Client: My target is ATP synthase F0F1 subunit epsilon from Methylothermaceae: MNGKMVLHLQDATHTEQIDNVAAFWGRDGTGSFSLWPGHVRMMTSLEFGLARFRTGQDWEYLALPGALLYLIDNQIYLSTRRFIRDRNLDQISAVLETQLAKEEQQLRQIKQSLHKMEEEMFKRLWELGRKYRV

My starting antibody Fv is: VH: EVQLVESGGGLVKPGGSLKLSCAASGFTFSVFWMSWVRQTPEKRLEWVAMIDQLGRSTYYPDSVKGRFTISRDNAKNTLYLQMSSLRSEDTAMYYCARNDFGDYFLYWGQGTLVTVSA VL: DIQMTQSPASQSASLGESVTITCLASQTINFELAWYQQKPGKSPQLLIYAADILADGVPSRFSGSGSGTKFSFKISSLQAEDFVSYYCQQSYGLPTTFGGGTKLEIK

Here is the predicted structure of the unmutated complex.
């Protein structure tokens, strides 16, 4: 007898468990896919974007910068850097565009700053080498 | 409210080219996959192109592959379909549609008519 | 490619009656089937997705059922505005494909 699935959400600081999941829809690198009770074991990577799941007759949405998804025995395990959960598609779509884009921009800025710091360190080491040259 | 407005249809000779546009509003365009679906004079519905939210991946049925190119400009909230090497069987009403989860089409434009005739 | 065989191609009925339309898939599509209504001169409108879930705002006289390869769509207590065309669509596999349509006509 096929029961309901359980969705386990995990990011860097938080975990949630959502019981009575009737369906999950997501997208990976190959396209759209769905998970239903009794689905065979699988693993995939979710792309940046939206996913959704159903509890009873109600839909909820997830905004993700990407995620690892693993399904076994009606247990869906979703590991991500961060997730946002909302029942309103329009609201979470707007949040996805602005919030995740800001985080992506901040990460690029951090990488750029680290590169500049490396360049300054090499310059300083070269200057110290000149200073201590016999 | 979600709106999709197609434009660029018209009369074209076989072998010709045409570019369709779809202006999107009322939703966050850049986070949704988008499709073009056509309806023939015989009233058959045929999906003809799909594109991911970033425009990185595109998908086509064999009937149009190599002749049609879907693209998008997220800064302008606009979806495009470049059609080339047009044939008489490409005559149809072309609809812009937003992919919902599972690739159902909740929102459609009104369509733009493409007629390919000598 | 997954072929969708929709029947009947046309159907006559009277106000207040019920009708059933079927779609057969050439291979299993699990539950990934949608039903659309199309009024003359208008674009299609989603009525049902995932075989049996009504889209928001769709009247309860519309229902869907089935899984695997055989799917049914039912309109109970037909109203005047229901005498238009209907299509099924599978989204299980690419290319996503539509049934041939059913035109519902008033007797």
């Amino acid at each position: 007898m096929n029961g309901k699935m359980v969705l386990h959400l995990q990011d860097a600081t938080h975990t949630e468990q959502i019981d009575n999941v009737a369906a999950f829809w997501g997208r990976d690198g190959t396209g759209s896919f769905s998970l239903w009770p009794g689905h065979v074991r699988m693993m995939t990577s979710l792309e940046f974007g939206l996913a959704r799941f159903r509890t009873g007759q109600d839909w909820e949405y997830l905004a993700l910068p990407g995620a690892l998804l693993y399904l076994i025995d009606n247990q869906i395990y979703l590991s991500t850097r961060r997730f946002i959960r909302d029942r309103n598609l329009d609201q979470i779509s707007a949040v996805l565009e602005t919030q995740l884009a800001k985080e992506e921009q901040q990460l690029r800025q951090i990488k750029q700053s680290l590169h500049k710091m490396e360049e300054e360190m090499f310059k300083r080491l070269w200057e110290l080498g000149r200073k201590y040259r016999v | 409210e979600v709106q999709l407005v197609e434009s660029g249809g018209g009369l074209v000779k076989p072998g010709g080219s045409l570019k369709l546009s779809c202006a999107a509003s009322g939703f966050t365009f850049s986070v949704f996959w988008m499709s073009w679906v056509r309806q023939t004079p015989e009233k058959r519905l045929e999906w003809v192109a799909m594109i991911d939210q970033l425009g990185r991946s595109t998908y086509y049925p064999d009937s149009v592959k190599g002749r049609f190119t879907i693209s998008r400009d997220n800064a302008k909230n606009t979806l495009y379909l470049q059609m080339s090497s047009l044939r008489s069987e490409d005559t149809a009403m072309y609809y812009c549609a937003r992919n919902d989860f599972g690739d159902y089409f909740l929102y459609w434009g009104q369509g733009t008519l493409v007629t390919v005739s000598a | 490619d997954i072929q969708m065989t929709q029947s009947p191609a046309s159907q006559s009925a009277s106000l207040g009656e019920s009708v059933t339309i079927t779609c057969l898939a050439s291979q299993t599509i699990n539950f990934e089937l949608a039903w659309y209504q199309q009024k003359p001169g208008k674009s299609p409108q989603l009525l049902i997705y995932a075989a049996d879930i009504l889209a928001d705002g769709v009247p309860s006289r519309f229902s869907g059922s089935g899984s695997g390869t055989k799917f049914s769509f039912k309109i109970s207590s037909l109203q005047a505005e229901d005498f238009v065309s209907y299509y099924c669509q599978q989204s299980y596999g690419l290319p996503t494909t539509f049934g041939g349509g059913t035109k519902l006509e008033i007797k």

How does it sit?

Consultant: Every structure and effect on binding here is a computational prediction, not a measurement. Numbering runs sequentially along each chain. Heavy-chain T28, S30, V31 and F32 meet the target helix around L89 to E97. Heavy-chain F101 lies against target strand residues W25, L50, A51, R52 and Y61, while heavy-chain D103 forms a salt bridge with target R27. The light chain covers target W25, S34, W36 and W59.

Client: With that as the template, what does heavy-chain F32V with light-chain F31Y do?

Consultant: The phenylalanines touch target L89 and W36, respectively. Predicted binding is reduced, so the template stays. The pose shifts: the valine has no stable partner, the tyrosine moves to target A23, R54 and W59, and several helix contacts disappear. Either mutation could be responsible.

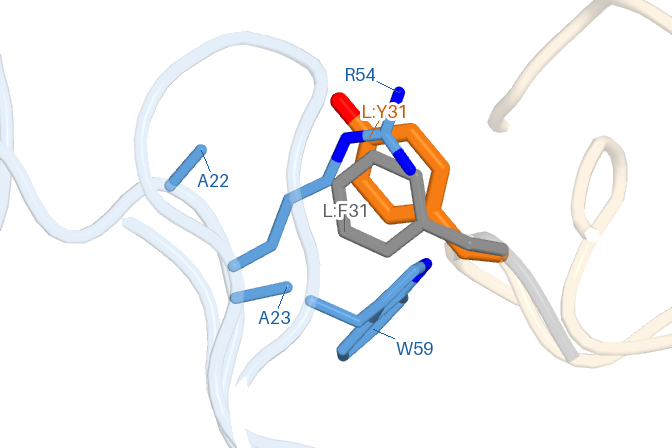
Light-chain F31Y near target A23, R54 and W59, with the old binder laid onto the new pose, the old side chain gray, the new orange and the target blue. The close-ups each come from a single predicted structure, whose polar contacts are dashed; only those that persist from model to model count as bonds in the text.

Client: What about heavy-chain W33Y?

Consultant: The tryptophan rests against target R27. The mutation is predicted to be helpful and enters the template. Tyrosine keeps that contact and hydrogen-bonds to target E47, probably because it combines a ring for the arginine with a hydroxyl for the carboxylate.

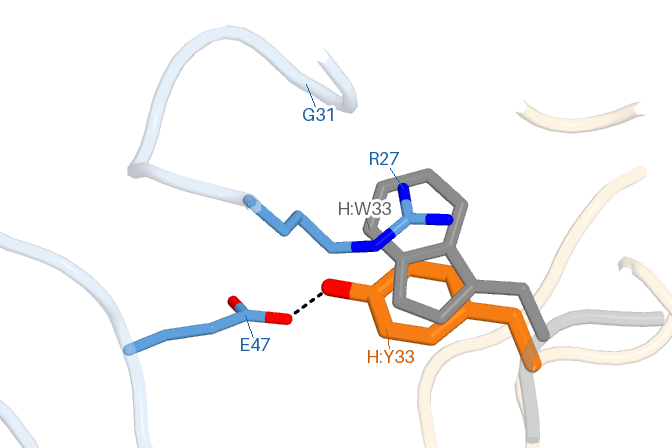
Heavy-chain W33Y with target R27, G31 and E47.

Client: And heavy-chain Y33N/R56M?

Consultant: Heavy-chain Y33 engages target R27 and E47, while heavy-chain R56 has no consistent contact. Predicted binding is greatly reduced, and both mutations are dropped. The antibody cannot be placed reliably, so losing the ring is only a plausible explanation.

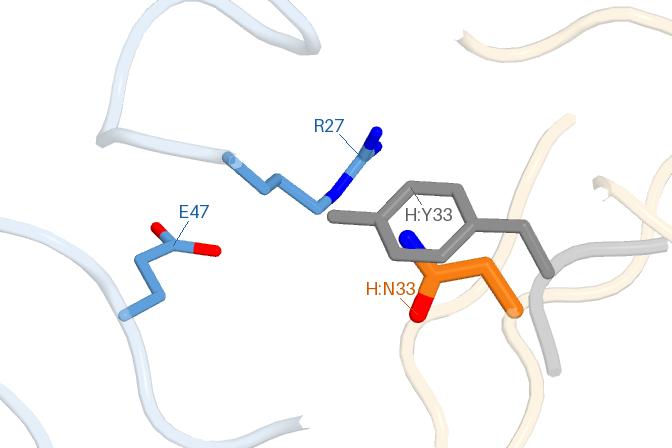
Heavy-chain Y33N with target R27 and E47.

Client: How does heavy-chain F32Q/Y33E fare?

Consultant: The phenylalanine touches target L89, and the tyrosine target R27 and E47. This pair is predicted to be very harmful, so the template stands. Again there is no trustworthy pose. Removing neighboring rings and placing an acid near target E47 could both contribute.

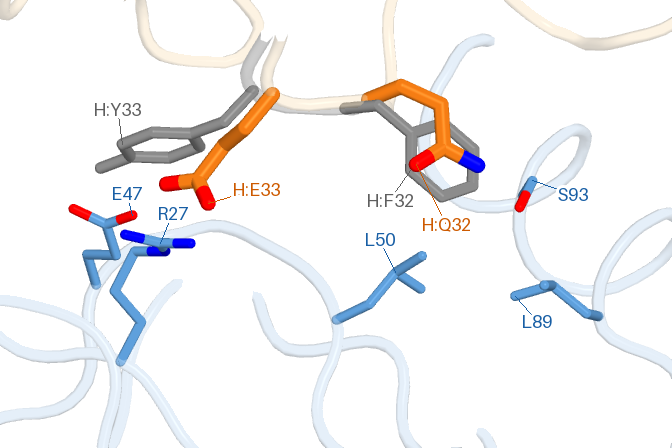
Heavy-chain F32Q/Y33E laid onto the earlier design's pose, with target R27, E47, L50 and L89.

Client: What happens with heavy-chain F101M?

Consultant: Here the ring contacts target L50, A51, R52, Y61 and L89. The modelled interaction gets weaker, and phenylalanine stays. Methionine keeps those partners except L89, suggesting that a slim, flexible chain fills this largely hydrophobic site less well.

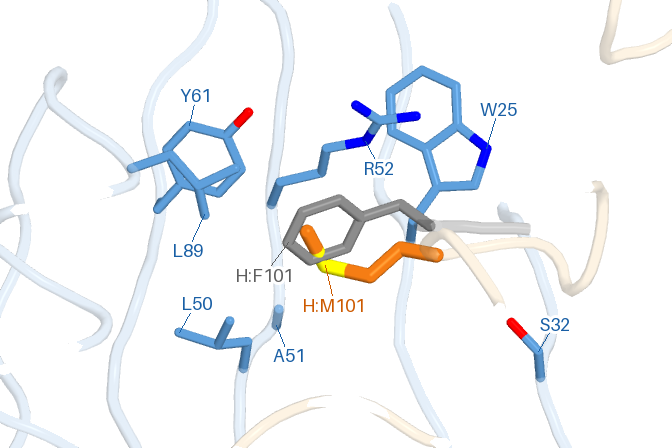
Heavy-chain F101M among target L50, A51, R52, Y61 and L89.

Client: And light-chain F31H/Y49D?

Consultant: The old rings lie against target W36 and W59, respectively. Predicted binding is improved, and both mutations join the template. Histidine keeps target W36, while the aspartate, a framework residue, forms a salt bridge with target R52. Light-chain I53 also picks up target W25 and W59. The charge pairing is a likely reason, though this round does not isolate it.

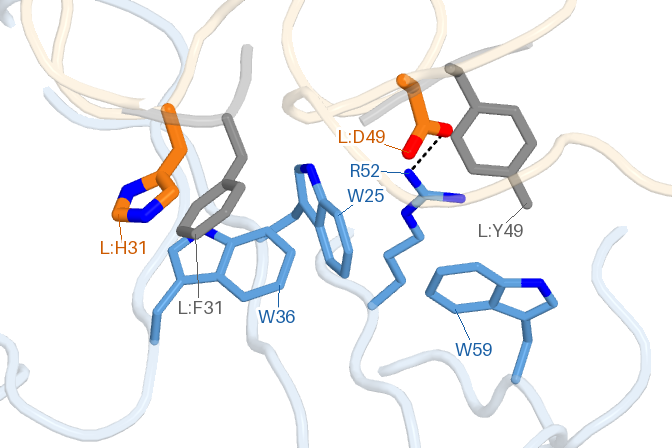
Light-chain F31H/Y49D with target W25, W36, R52 and W59.

Client: What does heavy-chain Y33Q do?

Consultant: The tyrosine touches target R27 and hydrogen-bonds to target E47. The variant is predicted to bind more weakly and is set aside. Glutamine hydrogen-bonds to R27 but loses E47, and heavy-chain Q53 loses its bond to the target F48 backbone. Polarity alone apparently cannot replace the ring's shape and reach.

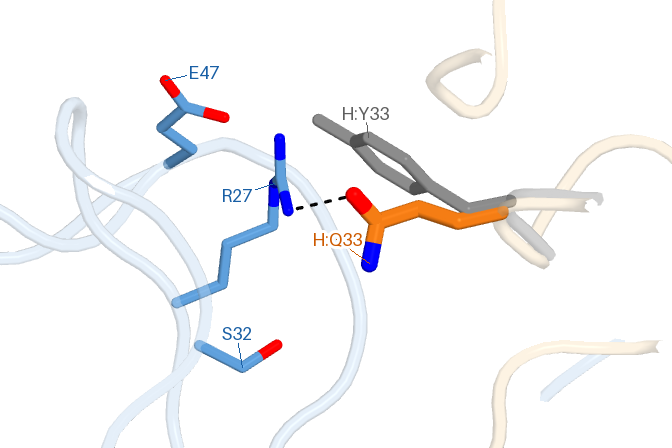
Heavy-chain Y33Q with target R27, S32 and E47.

Client: How about light-chain D52V/P95V?

Consultant: Neither original residue has a lasting target contact. The modelled interaction gets stronger, making this the template. Light-chain V52 meets target W36, while V95 stays out of contact. Light-chain A50 gains target W25, and light-chain L94 gains target T30 and G31. Valine may suit the tryptophan better than a charged aspartate does, or removing proline may let its loop settle; the effects cannot be separated.

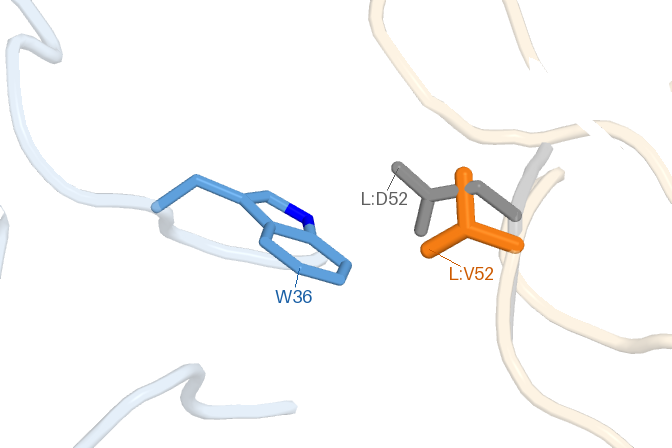
Light-chain D52V beside target W36.

Client: And light-chain H31R?

Consultant: The histidine leans on target W36. Predicted binding is unchanged, and the template keeps histidine. Arginine touches the same tryptophan, perhaps because either flat group can lie against its ring.

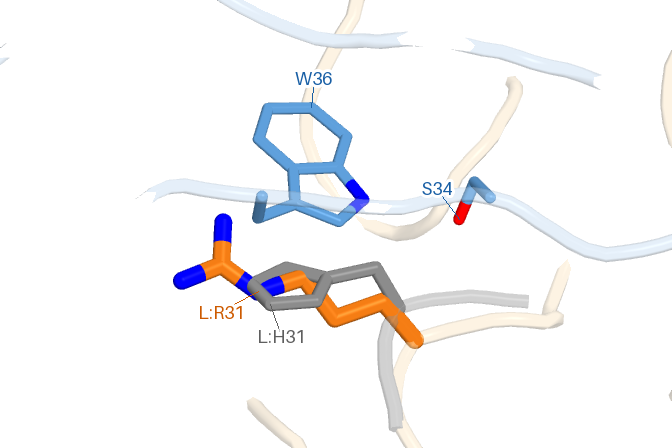
Light-chain H31R with target S34 and W36.

Client: What comes of heavy-chain Q53H/F101L?

Consultant: The glutamine hydrogen-bonds to the target F48 backbone, and the phenylalanine contacts target W25, L50, A51, R52, Y61 and L89. The pair is predicted to be harmful and is not kept. Histidine preserves the bond. Leucine adds a backbone hydrogen bond to target R52 but loses W25, Y61 and L89. As with methionine, poorer filling seems likely, although the histidine may contribute.

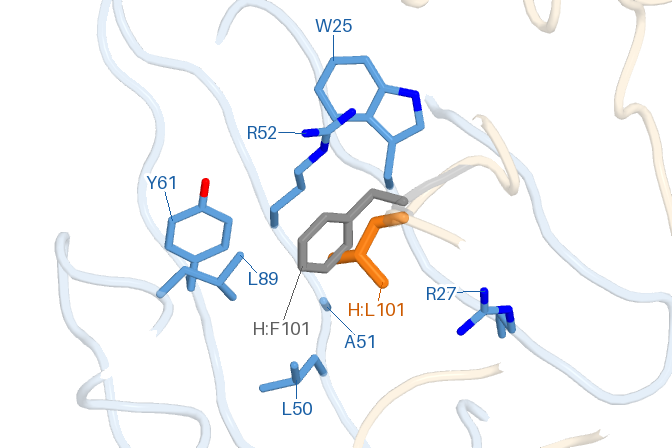
Heavy-chain F101L among target W25, L50, R52, Y61 and L89.

Client: What about heavy-chain Y33W with light-chain L94H?

Consultant: The tyrosine engages target R27 and E47, and the leucine target T30 and G31. Together the mutations are predicted to be harmless, leaving the template as it is. Tryptophan keeps only R27, while histidine touches T30 and hydrogen-bonds to the target G29 backbone. Since tyrosine is favored over tryptophan earlier, the new bond may offset the loss of E47.

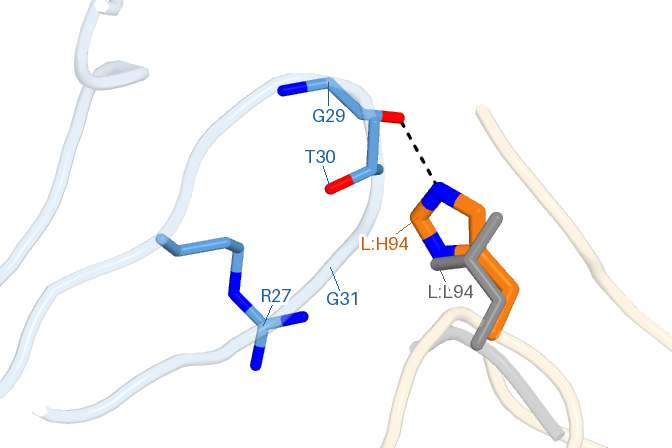
Light-chain L94H with target G29, T30 and G31.

Client: And heavy-chain G102D/D103Y?

Consultant: The glycine's backbone bonds to target S32, and the aspartate touches S32 and pairs with target R27. The modelled interaction gets much weaker, so neither is adopted. Yet the new aspartate bonds to target W25 and forms a salt bridge with R52, and the tyrosine hydrogen-bonds to R27. These contacts do not readily explain the drop. Losing the original salt bridge or glycine's backbone freedom may outweigh them.

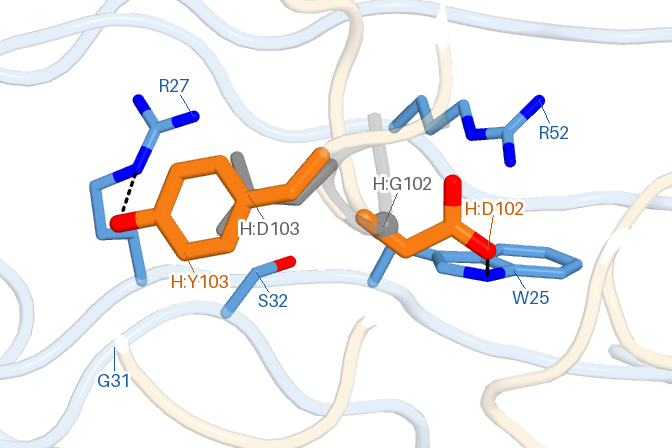
Heavy-chain G102D/D103Y with target W25, R27, S32 and R52.

Client: How does heavy-chain V31L with light-chain G93D fare?

Consultant: The valine sits against target S93, L96 and E97, while the glycine grazes target T30, G31 and S32. Predicted binding is reduced, and the template holds. Leucine keeps the same partners, and aspartate finds no stable one. Heavy-chain F32 loses target L89, and light-chain L94 loses target G31, so either larger residue may be displacing its neighbor.

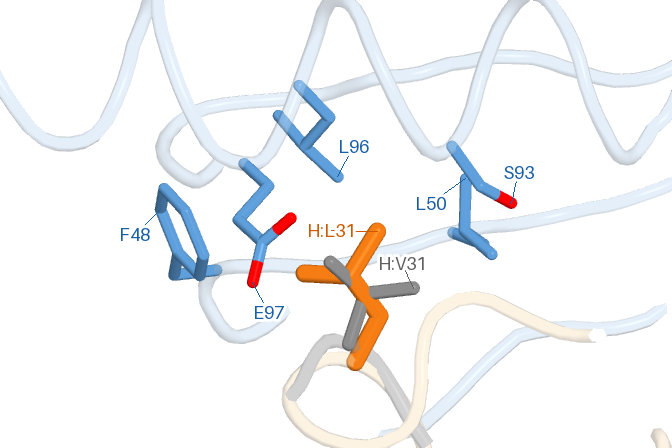
Heavy-chain V31L with target S93, L96 and E97.

Client: What does light-chain H31N/A50Y do?

Consultant: Both old residues touch target W36, and the alanine also meets target W25. This variant is predicted to bind more weakly and is discarded. Asparagine only brushes W36. Tyrosine reaches both tryptophans and target S34, but light-chain V52 loses W36 and light-chain I53 loses W25. Crowding by tyrosine or loss of the histidine ring could explain it.

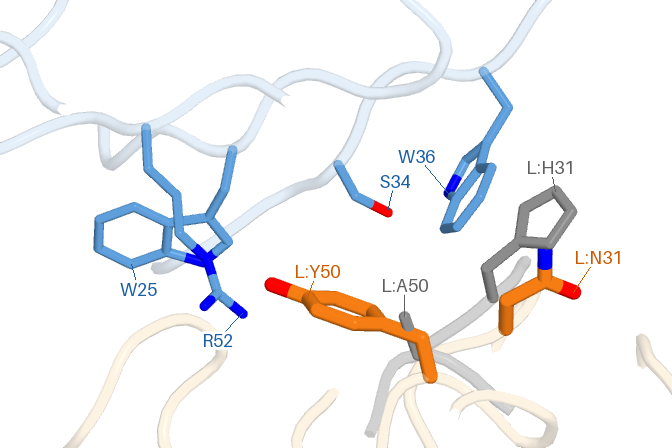
Light-chain H31N/A50Y with target W25, S34 and W36.

Client: And heavy-chain T28V with light-chain G93L?

Consultant: The threonine contacts target S93 and E97, and the glycine skims target T30 to S32. Predicted binding is unchanged, as is the template. Valine keeps threonine's partners, suggesting that the hydroxyl is dispensable, and leucine hardly reaches target T30.

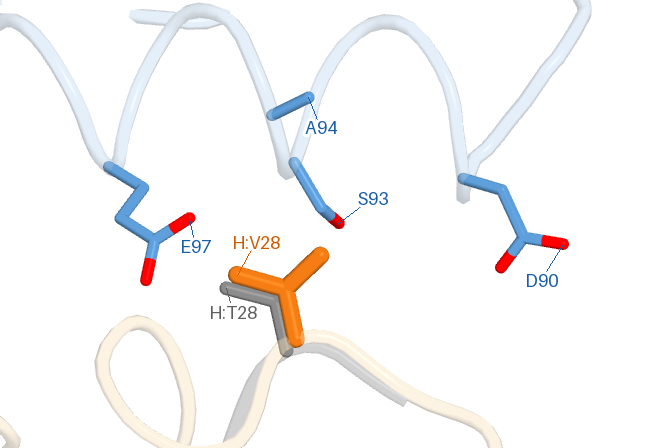
Heavy-chain T28V with target S93 and E97.

Client: What about heavy-chain L54P/R98F?

Consultant: The leucine rests on target L100, and the arginine lightly touches target L89. The pair is predicted to be very harmful and is left out. Neither replacement holds a target contact, and both chains lose contacts elsewhere. Proline's rigid backbone or the loss of arginine at the base of CDR-H3 might distort the loops.

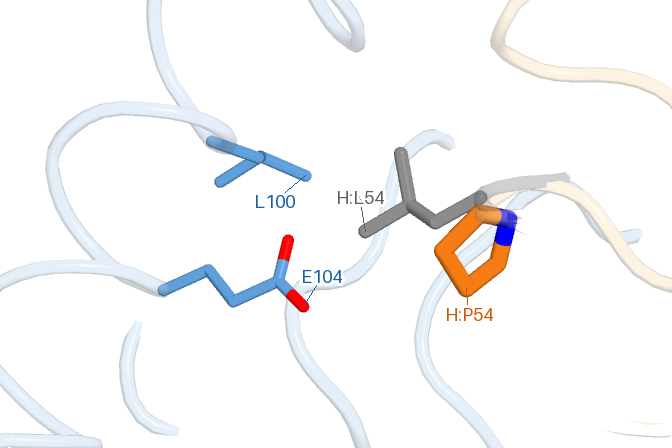
Heavy-chain L54P with target L100 and E104.

Client: Which design comes out best overall?

Consultant: The template carrying heavy-chain W33Y and light-chain F31H/Y49D/D52V/P95V. It is predicted to bind much more tightly than the start, with a confidently modelled interface. Its sequence is: VH: EVQLVESGGGLVKPGGSLKLSCAASGFTFSVFYMSWVRQTPEKRLEWVAMIDQLGRSTYYPDSVKGRFTISRDNAKNTLYLQMSSLRSEDTAMYYCARNDFGDYFLYWGQGTLVTVSA VL: DIQMTQSPASQSASLGESVTITCLASQTINHELAWYQQKPGKSPQLLIDAAVILADGVPSRFSGSGSGTKFSFKISSLQAEDFVSYYCQQSYGLVTTFGGGTKLEIK

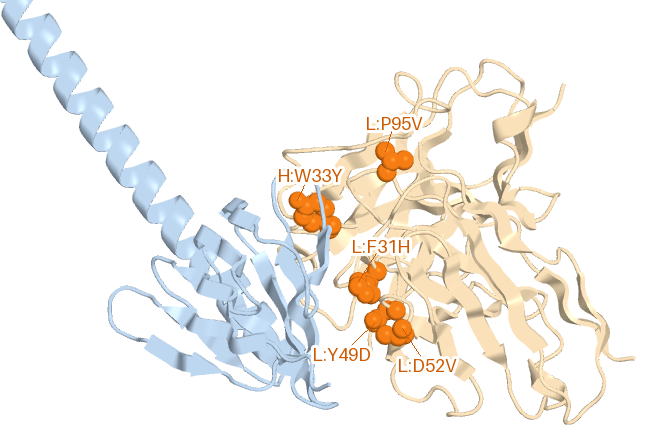
The whole final complex, with the target pale blue, the binder pale orange and side chains that differ from the start as orange spheres.

Client: So what does this target want from a binder?

Consultant: The predictions favor aromatic residues at two heavy-chain positions: phenylalanine at 101, filling the site around target L50, Y61 and L89, and tyrosine at 33, spanning target R27 and E47. Single mutations support both.

Less directly, paired mutations favor acids at heavy-chain 103 and light-chain 49, facing target R27 and R52, with glycine at heavy-chain 102. Around target W25 and W36, they favor compact nonpolar residues, light-chain A50 and V52. Along the helix, the preferred design keeps hydrophobic heavy-chain V31, F32 and L54. Light-chain 31 accepts histidine or arginine, and heavy-chain 28 appears to accept threonine or valine.

The predictions disfavor removing the rings at heavy-chain 33 and 101. With less certainty, they also argue against bulk at light-chain 50, an acid at light-chain 93, and changing heavy-chain 54 and 98 together. They favor adding contacts while preserving existing ones, since new bonds alone do not ensure a stronger modelled interaction.